A minibinder on the strand edge of an acyl dehydratase

The surface covered by this binder was the edge of a beta sheet, along with part of the sheet's face, on an acyl dehydratase from Halopseudomonas aestusnigri. The 90-residue minibinder laid its first strand along that edge and its first helix over the face.

Target sequence: MQKLENRIYDELNIGDKASLAHQVQESDLLLFAAVSGDVNPVHLDEEFAAATPFKGRIAHGMFSGALISAAIACELPGPGSIYIGQELSFLRPVRLGDNITIELEVLEKLPKNRVKIATRVINQDGKQVVDGVATVMAPTEKVSIDRPQAPAVQLG

Starting binder: SLHRIFELAWKTLKINGIDVPHVGRIVIIDSEEKDNIRTNVVRAKLGDYTIILIEREEKDPKTGRFRTISLEIKKVYDKDGNEIPFEAVR

Here is the predicted structure of the unmutated complex.
Amino acid sequence: MQKLENRIYDELNIGDKASLAHQVQESDLLLFAAVSGDVNPVHLDEEFAAATPFKGRIAHGMFSGALISAAIACELPGPGSIYIGQELSFLRPVRLGDNITIELEVLEKLPKNRVKIATRVINQDGKQVVDGVATVMAPTEKVSIDRPQAPAVQLG
Amino acid sequence: SLHRIFELAWKTLKINGIDVPHVGRIVIIDSEEKDNIRTNVVRAKLGDYTIILIEREEKDPKTGRFRTISLEIKKVYDKDGNEIPFEAVR
């Protein structure tokens, strides 16, 4: 049984790392558009997107932000984290089919159980597509529970 | 760097005939620093497979930043938790 676990503030060290890998699927684009309301055709309409400089559909920039949030909330520091702030720079497009890696690294420990975490997204070519820094209030109680499965969702 | 761990793990599974979705996560389960070398025991979850590997990092004494100098896959487990044999990527 896989566990969902955290690291509390006192367990965090500068340089601690964690990561998620994700291949961008068409369902990601559809689900993010549905939940966010961002129906820009550059994300949804291949004919429209092919005529742009991107030459094909791209993921919403904030989809990468959602994966960063998942990595923070589920991996480092994990459950009990309170998201305070997030700086993001979108450096390169994320394309349908890309294999992206969300990389977290603890940069700094601050008073009141806060940490600054580098939040980078790297594509299959080793190029950085998103840069950023999160400010998070780290958990103070240990959590170790059975890892929940993501819900099944039907589009249609 | 963590994306290189994923790439080595994917390549290892691929050359051993295992095709999994590119969905994964990494956690450092143990870490020891000695003489500017940090040795990490890494657990990577790739699809339903678990890979245990050793990452060695070297600290730049001027900046204090670590860089990966070696990666070695030690164990591969299938979806049922059974250790399976594997050929390493060179």

Every structure and outcome here was computed rather than measured, with each effect reflecting how a model judged the predicted interface.

The first design made the replacement I26L in the binder's first strand, where isoleucine paired backbone to backbone with target S19. Carrying I26L, the binder was predicted to bind far better than the start, and the replacement was kept. Leucine preserved the pairing and added packing on target A18 and S19, though binder H3 lost a hydrogen bond to target E103. Branching farther from the backbone probably let leucine reach this shallow surface.

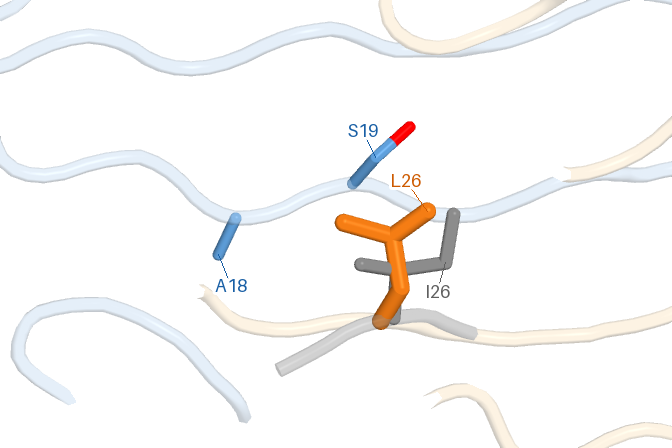
I26L beside target A18 and S19, with the old side chain gray, the new one orange and target residues blue. In every panel, a dashed line is a polar contact in that particular model; some don't hold up in repeat predictions, and the text doesn't count them.

Next came L26T+V27R. Leucine lay against target A18 and S19, while valine only grazed target R7, K17 and A18. With this pair, the binder gripped the target worse in the prediction, so both were dropped. Threonine hydrogen-bonded to S19 but gave up the packing, and arginine reached the backbone of target E75 while sitting near the positive R7. Lost packing or charge repulsion could have been responsible.

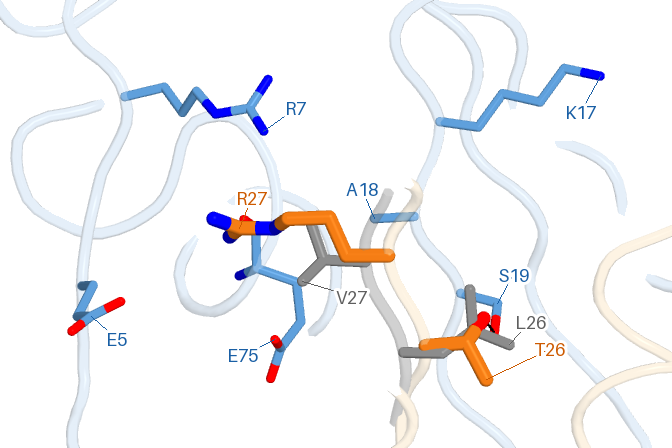
L26T+V27R with target R7, A18, S19 and E75.

V27I changed that loosely touching valine alone. Modelled binding improved, making this the best design so far. Isoleucine packed against target R7 and A18, and binder G47 gained a backbone hydrogen bond to target Q2. The extra carbon likely filled a gap without adding charge.

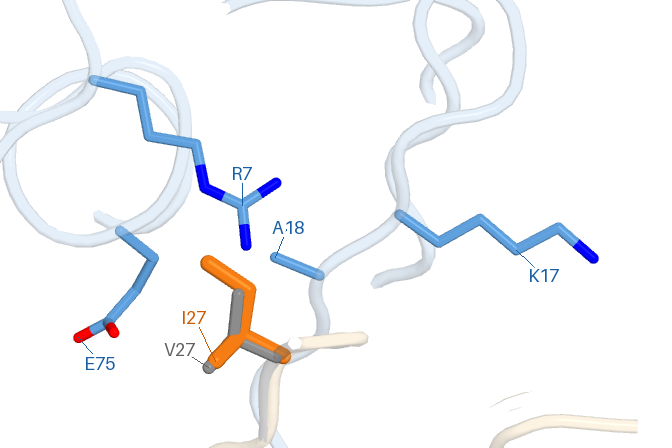
V27I among target R7, K17, A18 and E75.

R38S replaced an arginine in the binder's second strand that sat near the like charge of target K17. Against the best design so far, the variant roughly tied on predicted affinity and was not kept. Serine made no lasting target contact, so any repulsion it relieved had apparently cost little.

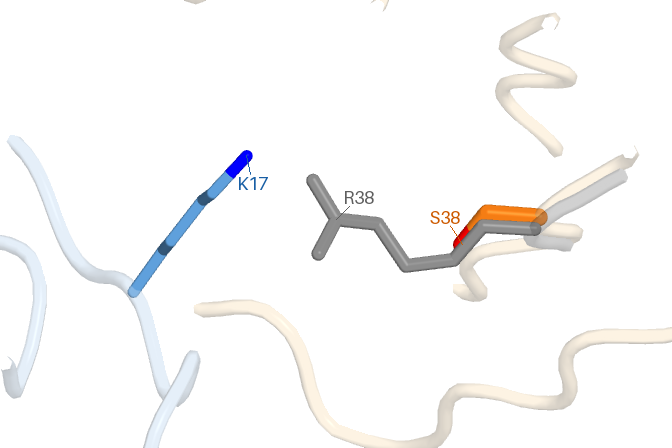
R38S and target K17.

In I28P, the outgoing isoleucine packed on target K17, paired with its backbone, and made a backbone hydrogen bond to target R7. The expected effect on affinity was strongly detrimental, and the design was discarded. The model could not place the binder reliably. Proline has no backbone NH to donate, which plausibly broke the strand pairing.

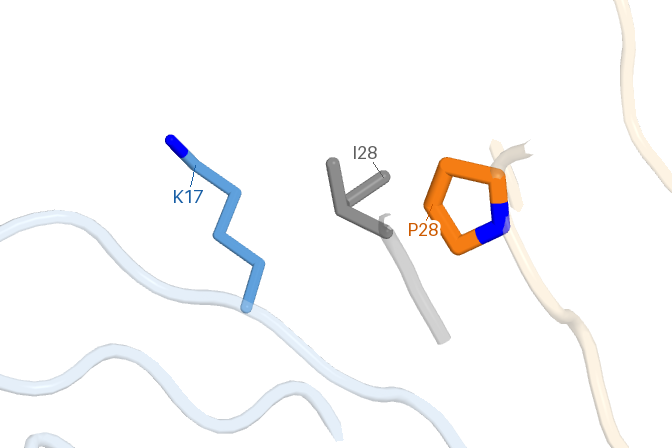
I28P and target K17.

L2F+R25I+K45T touched the binder's helix and two strands. Leucine rested on target K17, S19 and E103, and lysine brushed target Q2. Arginine hydrogen-bonded to Q2, formed a salt bridge with target E75 and packed on it and on the like-charged R147. Carrying all three, the binder was predicted to bind far worse, and none was kept. No dependable pose emerged. A crowded phenylalanine or the missing salt bridge might explain this, but the replacements were not separated.

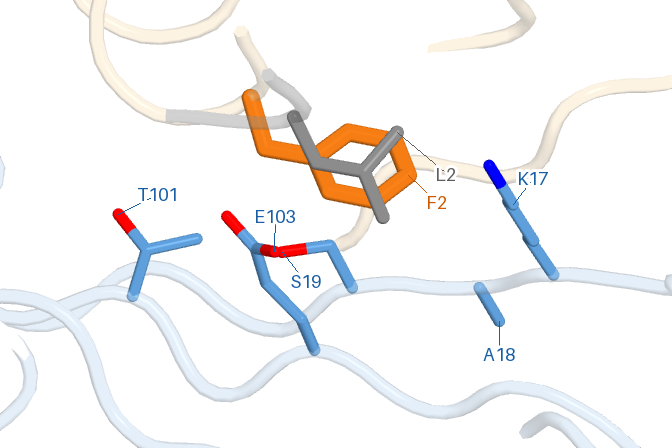
L2F with target K17, A18, S19, T101 and E103.

I28E returned to the isoleucine that held target K17 and R7. With glutamate there, the modelled grip was worse, and isoleucine stayed. Despite those positive neighbours, glutamate formed no stable contact, and binder I27 lost its packing on R7. Glutamate favors strands less than isoleucine does and may have let this end peel away.

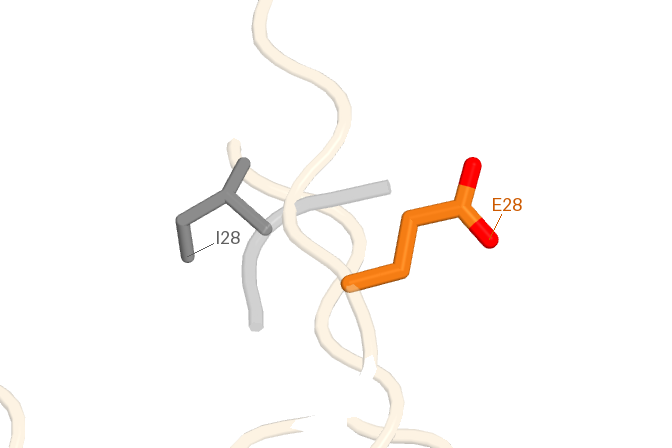
I28E with the old binder laid onto the new pose, where no target residue is close enough to draw.

H22R+V23N+K45V followed. The binder's loop histidine paired with the backbone of target Q23 and touched both Q23 and N99, valine skimmed target A21, and lysine barely reached target Q2. Predicted binding improved, and all three were carried forward. Arginine kept only the packing on Q23, asparagine added a hydrogen bond to the Q23 backbone, and V45 remained marginal. That new bond may have helped, but with others lost, the contacts did not clearly explain the gain.

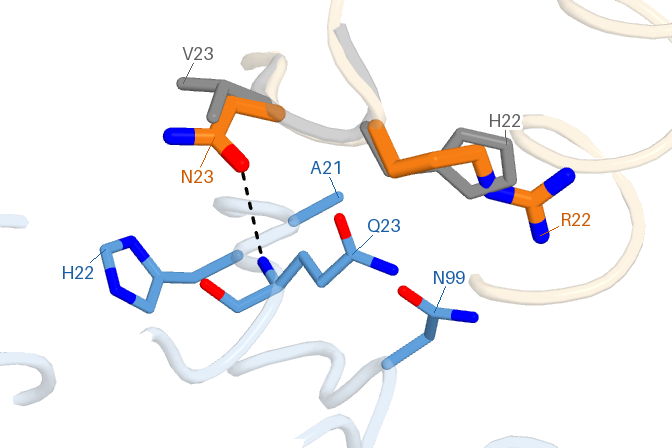
H22R+V23N near target A21, H22, Q23 and N99.

G24N+R25H+L26R rewrote the middle of the binder's first strand, where glycine paired with target A21, arginine bridged to target E75 and leucine paired with target S19. The variant lost heavily on computed affinity and was set aside. The pose shifted, with H25 now pairing with A21, R26 taking over the salt bridge and I27 pairing with S19. The strand had apparently slipped by one residue, perhaps pulling on the helix, which lost contacts with target T101 and E103.

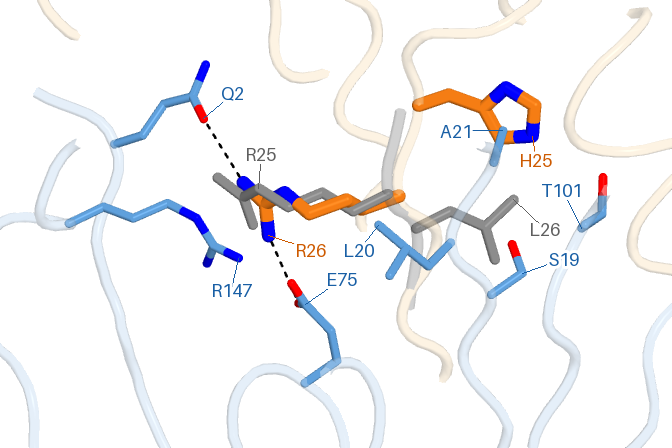
R25H+L26R with target S19, L20, A21, E75 and R147.

N23R+R25V+I27R replaced the asparagine bonded to target Q23, the arginine bridging to target E75 and the isoleucine lying on target R7 and A18. The predicted effect on affinity was detrimental, so the best design so far stood. R23 bonded to target H22 instead, valine packed on target L20 and E75 with no salt bridge, and R27 again sat near R7. Both designs containing R27 fared worse, consistent with repulsion, though neither isolated it.

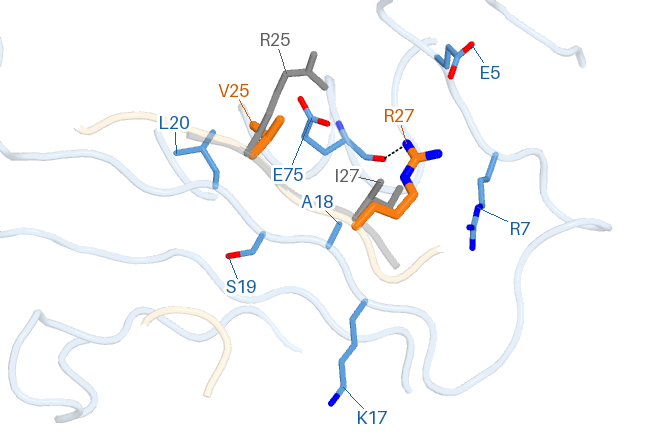
R25V+I27R with target R7, A18, L20 and E75.

In R22L+N23Q+I27V, the old arginine and asparagine both touched target Q23, and isoleucine covered target R7 and A18. Carrying these, the binder was expected to bind far worse, and they were abandoned. Leucine paired with and packed on Q23, glutamine turned to target H22, and valine held only A18. Binder W10 also came off target A21. Undoing the earlier V27I gain probably contributed, though the loop may have mattered too.

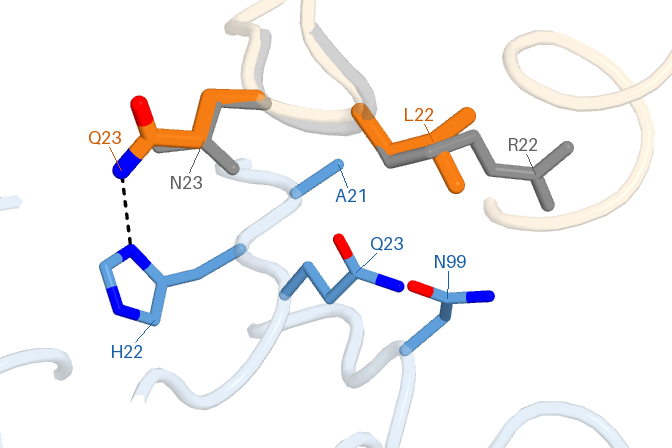
R22L+N23Q near target A21, H22, Q23 and N99.

H3S+R22F+G24S altered the helix histidine nestled against target T101, I122 and G126, the arginine on target Q23 and the glycine paired with target A21. With these, the predicted grip was far worse, and none was retained. The model found no convincing arrangement. Serine may have been too small to replace histidine, or too large to replace glycine.

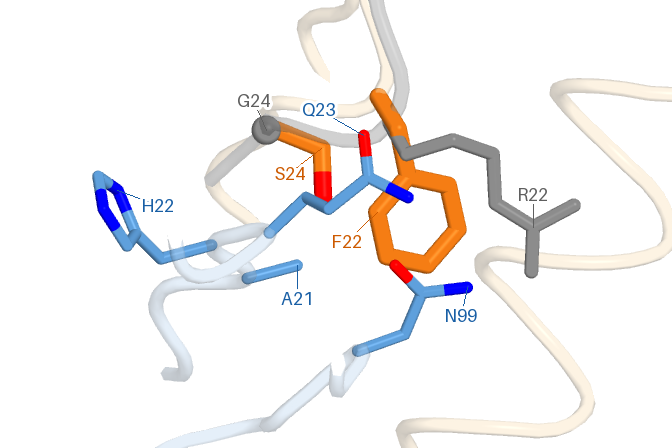
R22F+G24S near target A21, H22, Q23 and N99.

G24L changed only the glycine paired with target A21. Computed binding suffered badly, and glycine stayed. The binder's placement again became uncertain. The position may lack room for a side chain or need glycine's backbone flexibility, and either would fit the designs containing asparagine or serine there.

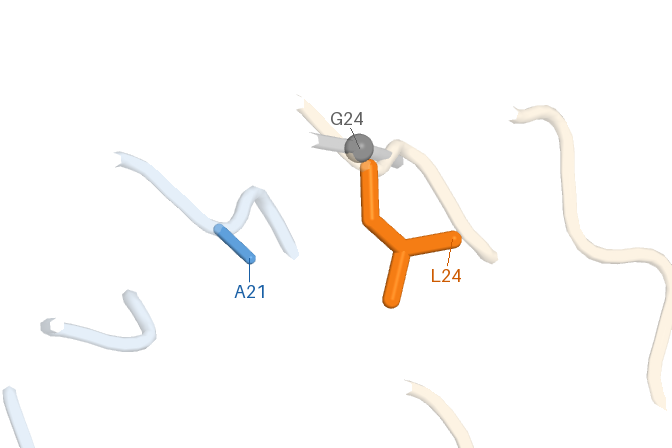
G24L beside target A21.

L2M+I28V replaced the helix leucine lying on target S19 and E103 and the isoleucine holding target K17 and R7. The variant won on predicted affinity and became the best design so far. Methionine extended the packing to target K17 and A18, valine preserved isoleucine's contacts, and binder E55 gained a salt bridge with K17. Methionine's flexible reach may have helped, while valine, unlike proline or glutamate, is well suited to strands. Neither was tested alone.

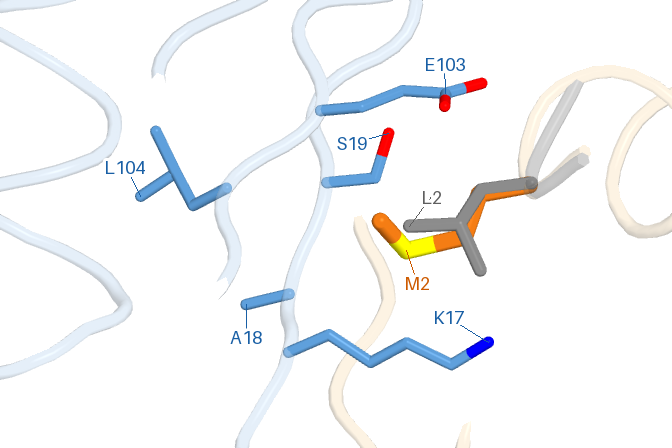
L2M with target K17, A18, S19, E103 and L104.

G24D+L26R replaced the glycine paired with target A21 and the leucine on target A18 and S19. The expected effect on affinity was strongly detrimental, and both were dropped. No trustworthy pose was found. Adding charged side chains at two strand-pairing positions likely disturbed the fit, although losing glycine alone might have sufficed.

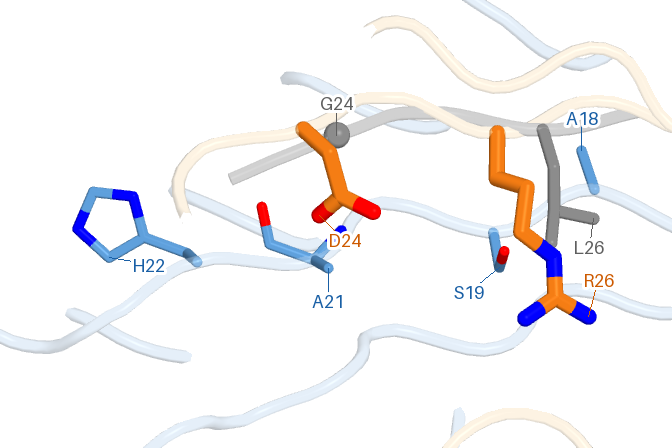
G24D+L26R with target A18, S19, A21 and H22.

The best design overall was the one that added L2M+I28V to I26L, V27I and H22R+V23N+K45V. It had a confidently modelled interface and was predicted to bind far better than the start.

Final binder: SMHRIFELAWKTLKINGIDVPRNGRLIVIDSEEKDNIRTNVVRAVLGDYTIILIEREEKDPKTGRFRTISLEIKKVYDKDGNEIPFEAVR

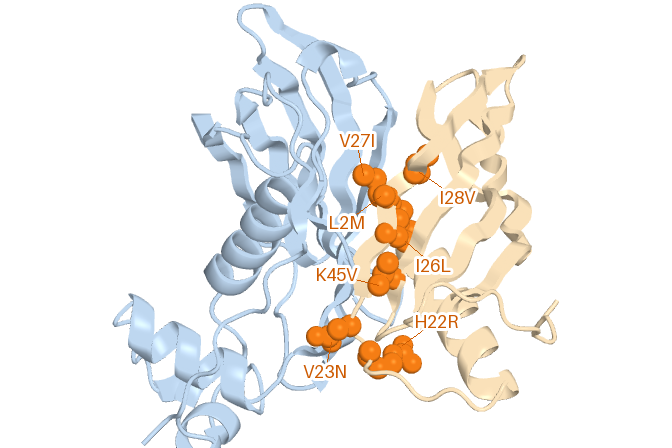
The final complex, with the target pale blue, the binder pale orange and side chains that differ from the start as orange spheres.

The predictions favored a binder strand paired with target A21, S19 and K17 through positions 24, 26 and 28. That meant glycine at 24, leucine at 26 and a strand-forming hydrophobic residue such as valine or isoleucine at 28, with isoleucine at 27 covering target R7 and A18. The best design also kept R25 against target E75, covered the sheet's face with M2, H3 and F6, and met target Q23 with R22 and N23, though these were never tested singly. Binder E55 and E57 complemented target K17, while removing the positive charge at 38 made little difference. The predictions argued against a side chain at 24, proline or glutamate at 28 and, less certainly, arginine at 26 or 27.